# Substitutions in a nanobody designed against a Bacillaceae histidine phosphatase family protein

Target sequence (possibly a single domain of the protein): MDCYVAVTLFRHGITQANREQTYLGWYDVPITEYAHKTLKALQSSMPSYDYCLSSDLARCRQTVEILCPNLKHMESDAFREMHFGQWEFKTYADLCQDKTYQNWLSDPFSKRPPDGECFADMEKRVMIGWQSLTKTIHHAGHREVLLVTHGGVIRLLLTKLADEARHFWEWQVPHGSGIRLCWTYHNWREGGRCTSLQVVPTMGNENG

Starting nanobody (VHH) sequence: EVQLVESGGGLVQAGGSLRLSCVASGIFNIFIAVAWYRQPPGNERDWVATIAFFGTYYADSVKGRFTVSRDNAKNTLYLQMNSLEPEDTATYYCWDDWIDIWGQGTLVTVSS

A model of the two together, with the target as the first chain:
């Protein structure tokens, strides 16, 4: 099918904070050295992008710099992960006896971590960012776009933009991988859902 | 290195029940976002259920029959499967979304 505009939603490389199973939203940590090497190996199999952007957190900036080395990338705080506030960099074990945390687990859509975001706050922020991105694409005529962001943001955008009916958590996007969304001209211009999805990197692309 | 190990699979007759376990080795907190998937013979891996900070979610095909739960003290995720059907025959995997690891799987065979 014709792909008029493609946007790749790419999840940053894994961090040590991920491996330690801490809540990781706005806490700013780099990707691991292993993730750096893995992403570098993927670079030659990625499309030639004409516009690259990331969330402004280090793990996303580092990832986009590896994947899109020939263009100056743009950064946006609209595409940050959910803000976990005072729970940033803490584990379940650190928090499990806290009553505020227990209450949040029962209703995380409407309740906030102290100094953080509920799901609705993140949804509004991300969708404003998406609207701004679509305006940039329209005005500049970009056709192959890379957005490096976070797991929650990618799942939210897929729920809003993909033509497939999947539950939020049904979308599987490992660290250092992504999903390329393609729109026909008509669907893009009318603000419709994308017409195809492709996992990135592709499975048949094994380089020695 | 952290590993996830599933157990509890086996042969069961239609209408029966099984409880699967997924145990994390090493220093591990599996309770941020963790899921069960299954791969029927000759087919792709399908999502079954997720337990995460937004609550617990199930694929339509298993809702009402399967229950996911966790035991924080044992670093263990459970899948209680009731009213099993031959179509539930698959290798069942646990997946941790935070650290990008799969377990090795446990085979469930439901005979008619």
């Amino acid at each position: 099918m014709d792909c008029y505009v493609a946007v790749t939603l790419f999840r940053h490389g894994i961090t040590q904070a991920n491996r330690e199973q801490t809540y990781l939203g706005w806490y700013d940590v780099p990707i691991t050295e292993y993730a750096h090497k893995t992403l570098k190996a993927l670079q030659s199999s990625m499309p030639s992008y004409d516009y690259c952007l990331s969330s402004d957190l280090a793990r996303c900036r580092q990832t986009v710099e590896i994947l899109c080395p020939n263009l100056k990338h743009m950064e946006s705080d609209a595409f940050r992960e959910m803000h976990f506030g005072q729970w940033e960099f803490k584990t379940y074990a650190d928090l499990c006896q806290d009553k505020t945390y227990q209450n949040w687990l029962s209703d995380p859509f409407s309740k906030r971590p102290p100094d953080g975001e509920c799901f609705a706050d993140m949804e509004k922020r991300v969708m404003i960012g998406w609207q701004s991105l679509t305006k940039t694409i329209h005005h500049a005529g970009h056709r192959e776009v890379l957005l490096v962001t976070h797991g929650g943001v990618i799942r939210l955008l897929l729920t809003k933009l993909a033509d497939e009916a999947r539950h939020f958590w049904e979308w599987q996007v490992p660290h250092g991988s992504g999903i390329r969304l393609c729109w026909t001209y008509h669907n893009w211009r009318e603000g419709g859902r994308c017409t195809s999805l492709q996992v990135v990197p592709t499975m048949g692309n094994e380089n020695g | 290195e952290v590993q996830l190990v599933e157990s509890g699979g086996g042969l069961v007759q239609a209408g029966g029940s099984l409880r699967l376990s997924c145990v994390a080795s090493g220093i591990f907190n599996i309770f941020i976002a963790v899921a069960w998937y299954r791969q029927p013979p000759g087919n792709e891996r399908d999502w079954v259920a997720t337990i995460a900070f937004f609550g617990t979610y199930y694929a339509d095909s298993v809702k009402g029959r399967f229950t996911v739960s966790r035991d924080n003290a044992k670093n263990t995720l459970y899948l209680q499967m009731n009213s099993l059907e031959p179509e539930d025959t698959a290798t069942y995997y646990c997946w941790d979304d935070w650290i990008d690891i799969w377990g090795q799987g446990t085979l469930v065979t439901v005979s008619s």

The site on the target comprises helix residues N18, R19, E20, Y92, W104, L105, F119, R155, W169 and E170, strand residue R11, and loop residues I14, Q21, T22, Y23, T91, P108, H167 and Q172 to H175. Numbering is sequential along each chain and follows no antibody scheme.

All structures and binding outcomes here are computed, not measured. Each candidate carries a substitution in the nanobody and is compared with the parent sequence, meaning the best design up to that point.

## Candidate 1: D97G

D97, in CDR3, forms salt bridges with target R11 and R155. The predicted binding call for D97G is a large loss, and the parent sequence is retained. No reliable pose emerges. Glycine removes the carboxylate and loosens the backbone, probably leaving the arginines without a partner.

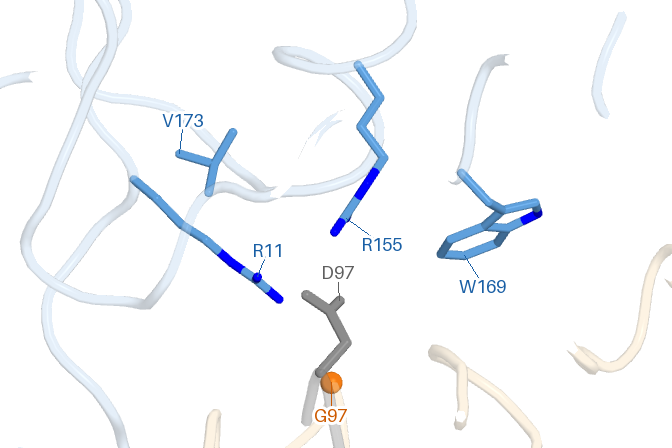
D97G laid onto the parent pose near target R11 and R155, with the old side chain in gray, the new residue in orange and target residues in blue. These views use one predicted model apiece and draw its polar contacts as dashes; the text goes by what most predictions agree on, which may be fewer bonds.

## Candidate 2: D96S

The adjacent CDR3 residue, D96, hydrogen-bonds to target Q21. With D96S in place, the binder is predicted to underperform the parent sequence by a wide margin, and the substitution is dropped. The complex cannot be modelled with confidence. Serine can also hydrogen-bond, but it is shorter and uncharged and may not reach the glutamine.

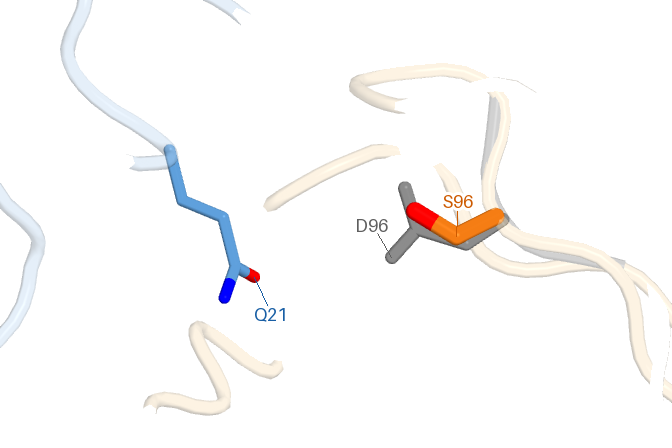
D96S shown with target Q21.

## Candidate 3: A52V

A52, in CDR2, rests against target W169. In the A52V variant, predicted recognition of the target is poorer, so alanine stays. Valine still meets W169, but its neighbors rearrange. Binder F53 trades target W104 for L105, and binder I32 loses target Q21 and Y23, while binder I99 gains Q21. The extra branched bulk plausibly disturbs how the loops sit.

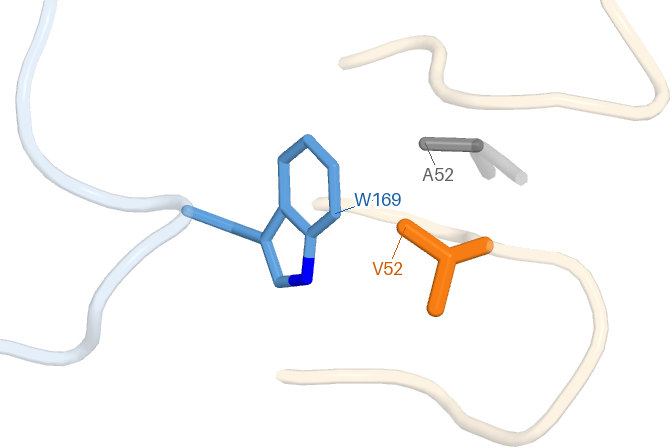
A52V shown with target W169.

## Candidate 4: D97M

This substitution puts a flexible, nonpolar chain in place of the CDR3 aspartate that pairs with target R11 and R155. The computed binding call for D97M is a large loss, and the parent sequence stands. The binder's placement is again uncertain. Since methionine fares as badly as glycine, simply filling the space appears not to replace the charge.

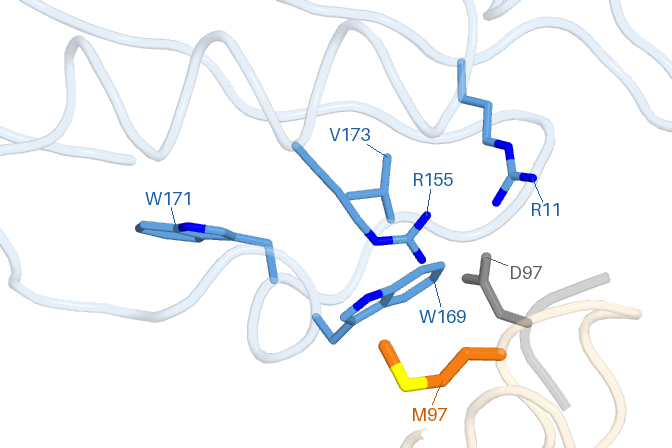
D97M shown with target R11, R155, W169, W171 and V173.

## Candidate 5: I99L

I99, in CDR3, lies against target R19. With I99L in place, the binder is expected to fall far short of the parent sequence, which is kept. No dependable binding mode is found. Leucine has the same size as isoleucine but branches farther from the backbone, so shape may matter here, although the parent's contact does not explain so large an effect.

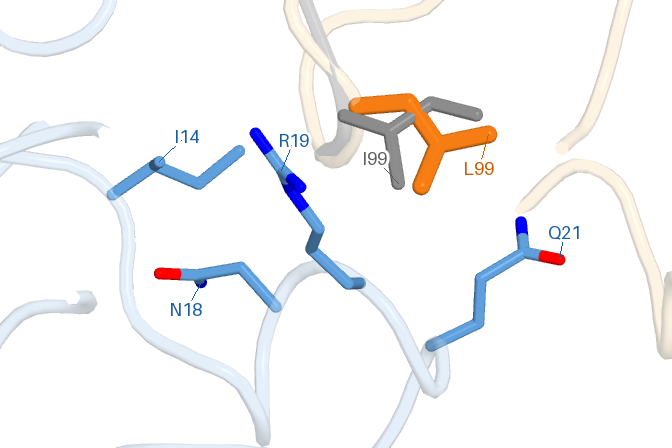
I99L shown with target I14, N18, R19 and Q21.

## Candidate 6: F53I

F53, in CDR2, sits among the aromatic target residues F84, W104 and W169. In the F53I variant, modelled recognition is poorer, and phenylalanine is retained. Isoleucine contacts only target L105. Binder I32 also loses target Q21 and Y23, and binder F54 loses target F119. A shorter aliphatic group probably cannot span the aromatic cluster as a flat ring does.

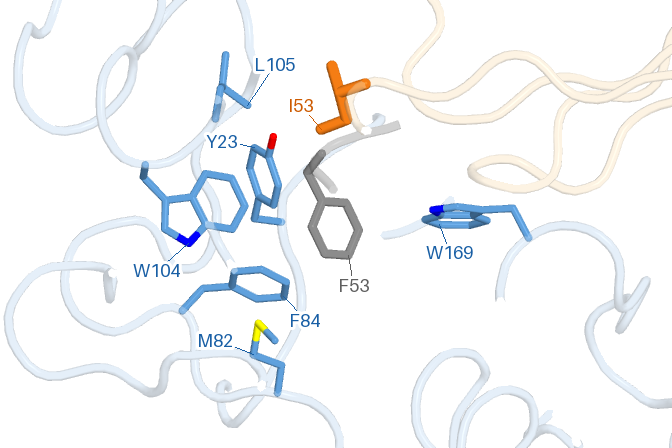
F53I shown with target Y23, M82, F84, W104, L105 and W169.

## Candidate 7: N29K

N29, in CDR1, touches target Q21. The predicted call for N29K is a large loss, leaving the parent sequence unchanged. The variant has no trustworthy pose, so the cause is unclear. A long, positively charged side chain may be hard to accommodate where a compact amide fits.

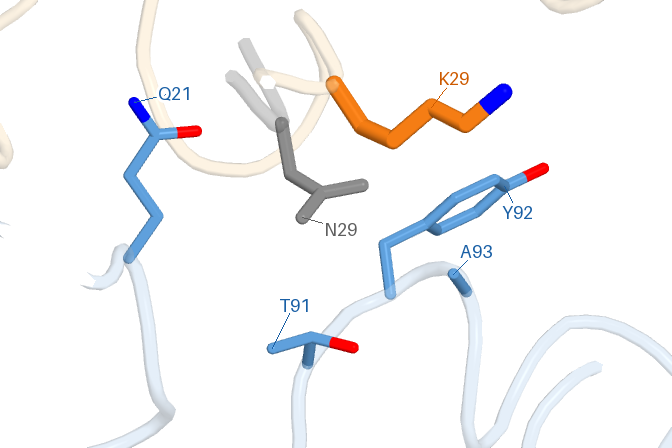
N29K shown with target Q21, T91, Y92 and A93.

## Candidate 8: F54S

F54, in CDR2, makes nonpolar contact with target M82, P108, F119, F168 and W169. With F54S in place, the binder is predicted to outperform the parent sequence, and this variant becomes the new parent. Serine gives up that packing and hydrogen-bonds to target W169. The new bond may favor it, as may relief of crowding beside binder F53. Extensive hydrophobic contact thus need not mean that a residue is the best fit.

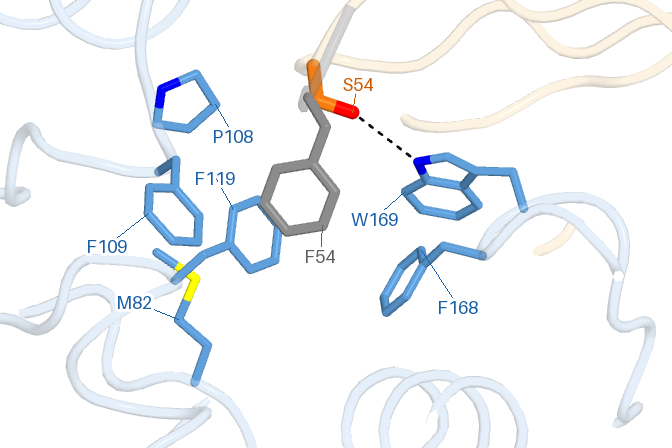
F54S shown with target M82, P108, F109, F119, F168 and W169.

## Candidate 9: D100S

D100, in CDR3, lies against target P174 and H175 and hydrogen-bonds to both the backbone and side chain of H175. In the D100S variant, predicted recognition is better, and the parent sequence becomes F54S/D100S. Serine keeps the same contacts, so they do not explain the gain. One possibility is that a neutral hydroxyl makes these bonds without the cost of stripping water from a carboxylate.

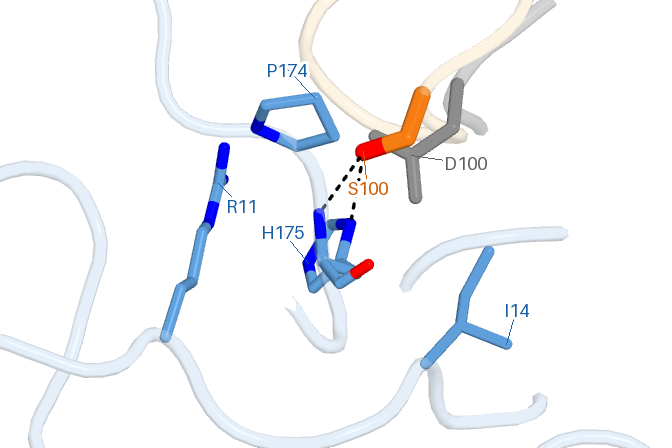
D100S shown with target R11, I14, P174 and H175.

## Candidate 10: I30P

In the current parent sequence, CDR1 residue I30 leans on target Y92. The computed binding call for I30P is a large loss, and it is not carried forward. Proline keeps Y92 and adds target L105. Binder Y37 gains a hydrogen bond to the backbone of target E170, while binder N29 loses target Q21. Proline's backbone constraint may shift CDR1 unfavorably in this sequence context.

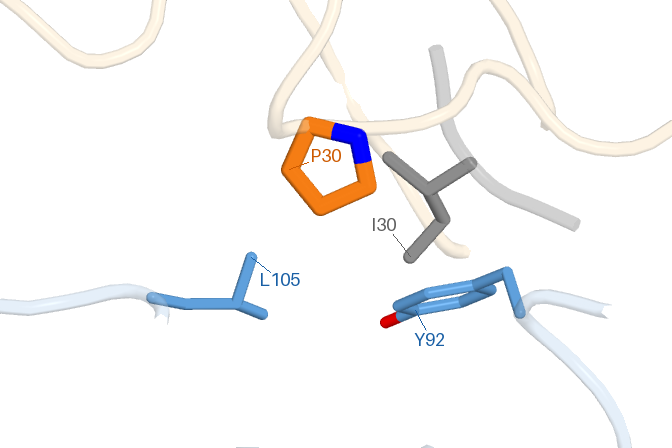
I30P shown with target Y92 and L105, with the parent binder laid onto the new pose.

## Candidate 11: F53L

With serine now beside it, CDR2 residue F53 contacts target Y23, W104 and W169. With F53L in place, the binder is predicted to perform far below the parent sequence, so F53 remains. Leucine meets target Y92 and L105 instead. Binder I32 loses target Y23, and binder S54 loses its bond to target W169. New hydrogen bonds, from binder N29 to target T91 and from the binder I30 backbone to target Q21, do not compensate. As with isoleucine, hydrophobicity without the ring seems insufficient.

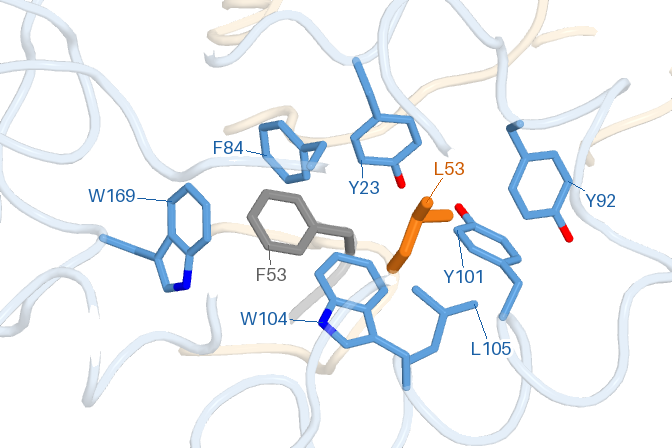
F53L shown with target Y23, F84, Y92, Y101, W104, L105 and W169.

## Candidate 12: W98G

W98, in CDR3, covers target N18, Q21 and T22 and hydrogen-bonds to the T22 backbone. In the W98G variant, modelled recognition is poorer, and tryptophan is kept. Glycine only grazes target N18 and H175, and binder S100 no longer packs against H175. The indole probably suits this polar patch by offering both a broad surface and a hydrogen-bond donor.

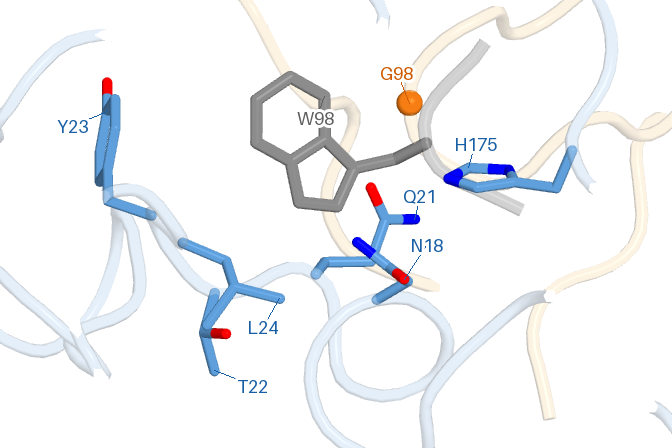
W98G shown with target N18, Q21, T22, Y23, L24 and H175.

## Candidate 13: F53G

This substitution removes the CDR2 ring that lies against target Y23, W104 and W169. The predicted call for F53G is a large loss, and the parent sequence stands. Glycine makes only marginal contact with target L105, and the bond from binder S54 to target W169 disappears. Every replacement tried here leaves the aromatic cluster, suggesting that the ring anchors CDR2.

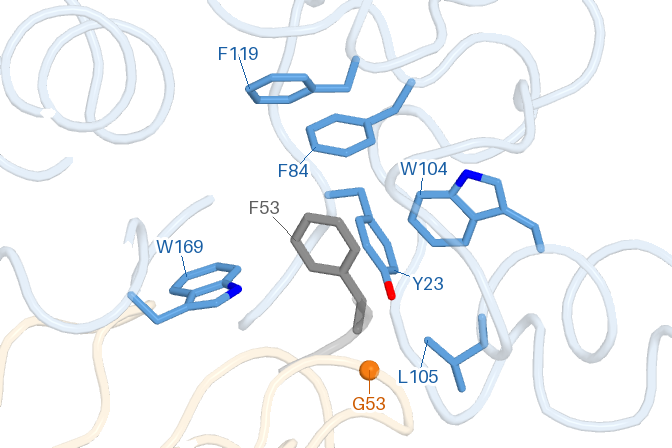
F53G shown with target Y23, F84, W104, L105, F119 and W169.

## Candidate 14: F31L

F31, in CDR1, only brushes target Q21. With F31L in place, the binder is expected to outperform the parent sequence, which becomes F31L/F54S/D100S. Leucine settles against Q21, and binder W98 gains a backbone hydrogen bond to target H175. The smaller side chain may let CDR1 seat more closely, with a small adjustment passed on to CDR3.

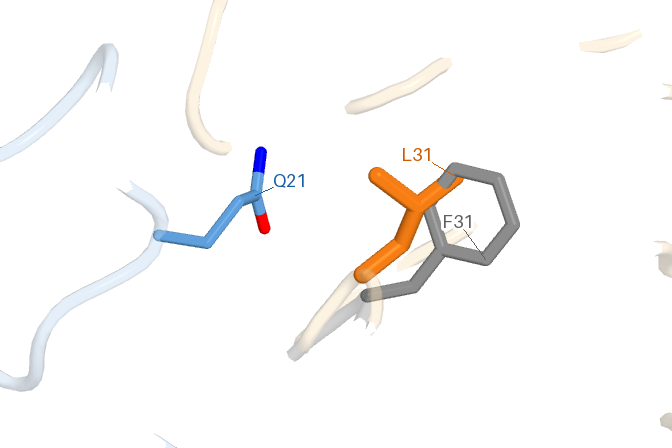
F31L shown with target Q21.

## Candidate 15: D97Y

Here a large aromatic group with a hydroxyl replaces the CDR3 aspartate that bridges target R11 and R155. In the D97Y variant, predicted recognition is far poorer, and D97 is retained. The modelling settles on no credible pose. Glycine, methionine and tyrosine differ widely in size but all lack a negative charge, which is the likeliest common cause.

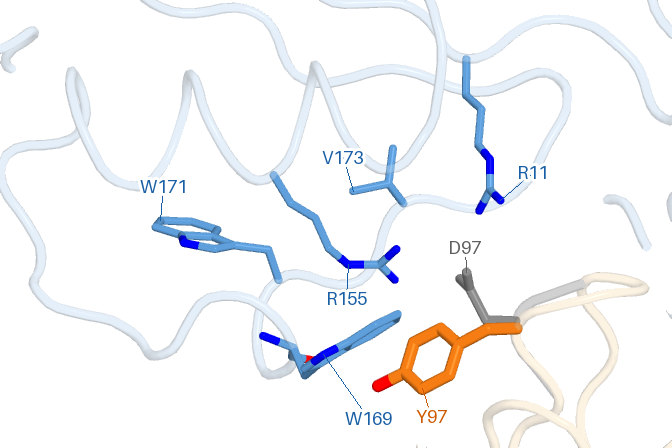
D97Y laid onto the parent pose, shown with target R11, R155, W169, W171 and V173.

## Candidate 16: I30P

I30, which still contacts target Y92, is changed to proline with leucine now next to it in CDR1. The computed binding call for I30P is essentially no change, and the parent sequence is kept. Proline packs against Y92, with no contacts gained or lost elsewhere. The parent differs from that of candidate 10 only by F31L, so tolerance of proline appears to depend on the neighboring residue.

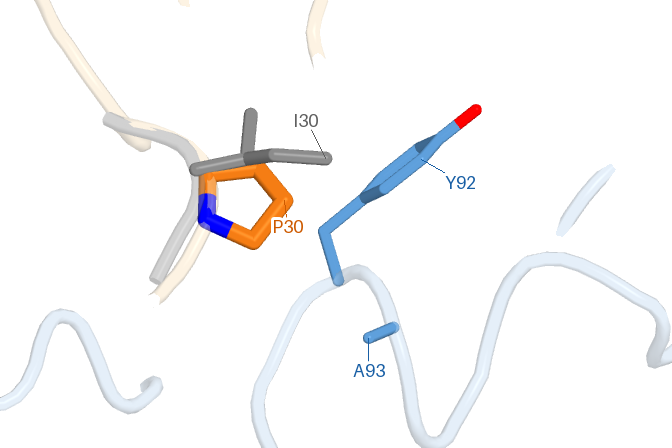
I30P shown with target Y92 and A93.

## Final design

The best design overall is F31L/F54S/D100S, which has a confidently modelled interface and is predicted to bind far better than the starting nanobody.

Final sequence: EVQLVESGGGLVQAGGSLRLSCVASGIFNILIAVAWYRQPPGNERDWVATIAFSGTYYADSVKGRFTVSRDNAKNTLYLQMNSLEPEDTATYYCWDDWISIWGQGTLVTVSS

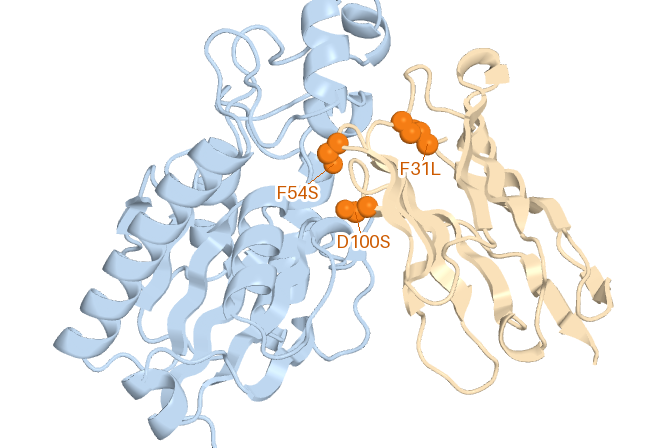
The final complex, with the target in pale blue, the binder in pale orange and the side chains that differ from the start as orange spheres.

## What the predictions favor at this site

In CDR3, the predictions favor aspartate at binder position 97, facing target R11 and R155, and aspartate at 96, bonding to target Q21. They also favor tryptophan at 98 over the target's N18 to T22 stretch, and isoleucine at 99 beside target I14 and R19. At 100, neutral serine is preferred to aspartate for bonding to target H175.

In CDR2, the favored arrangement is an aromatic ring between small residues. Binder F53 fits among target Y23, W104, F119 and W169, with A52 packing against W169 and S54 hydrogen-bonding to it. In CDR1, asparagine at 29 and leucine at 31 suit the surface around target Q21, and isoleucine at 30 meets target Y92. Binder I32, A33, Y37, W47, T50, Y57, W95 and W102 also line the modelled interface, but their preferences are untested.

The predictions argue against removing the charge at binder position 97, using serine at 96 or lysine at 29, losing the rings at 53 or 98, and adding bulk at 52 or 54. Even the conservative I99L is strongly disfavored, and proline at 30 is at best neutral.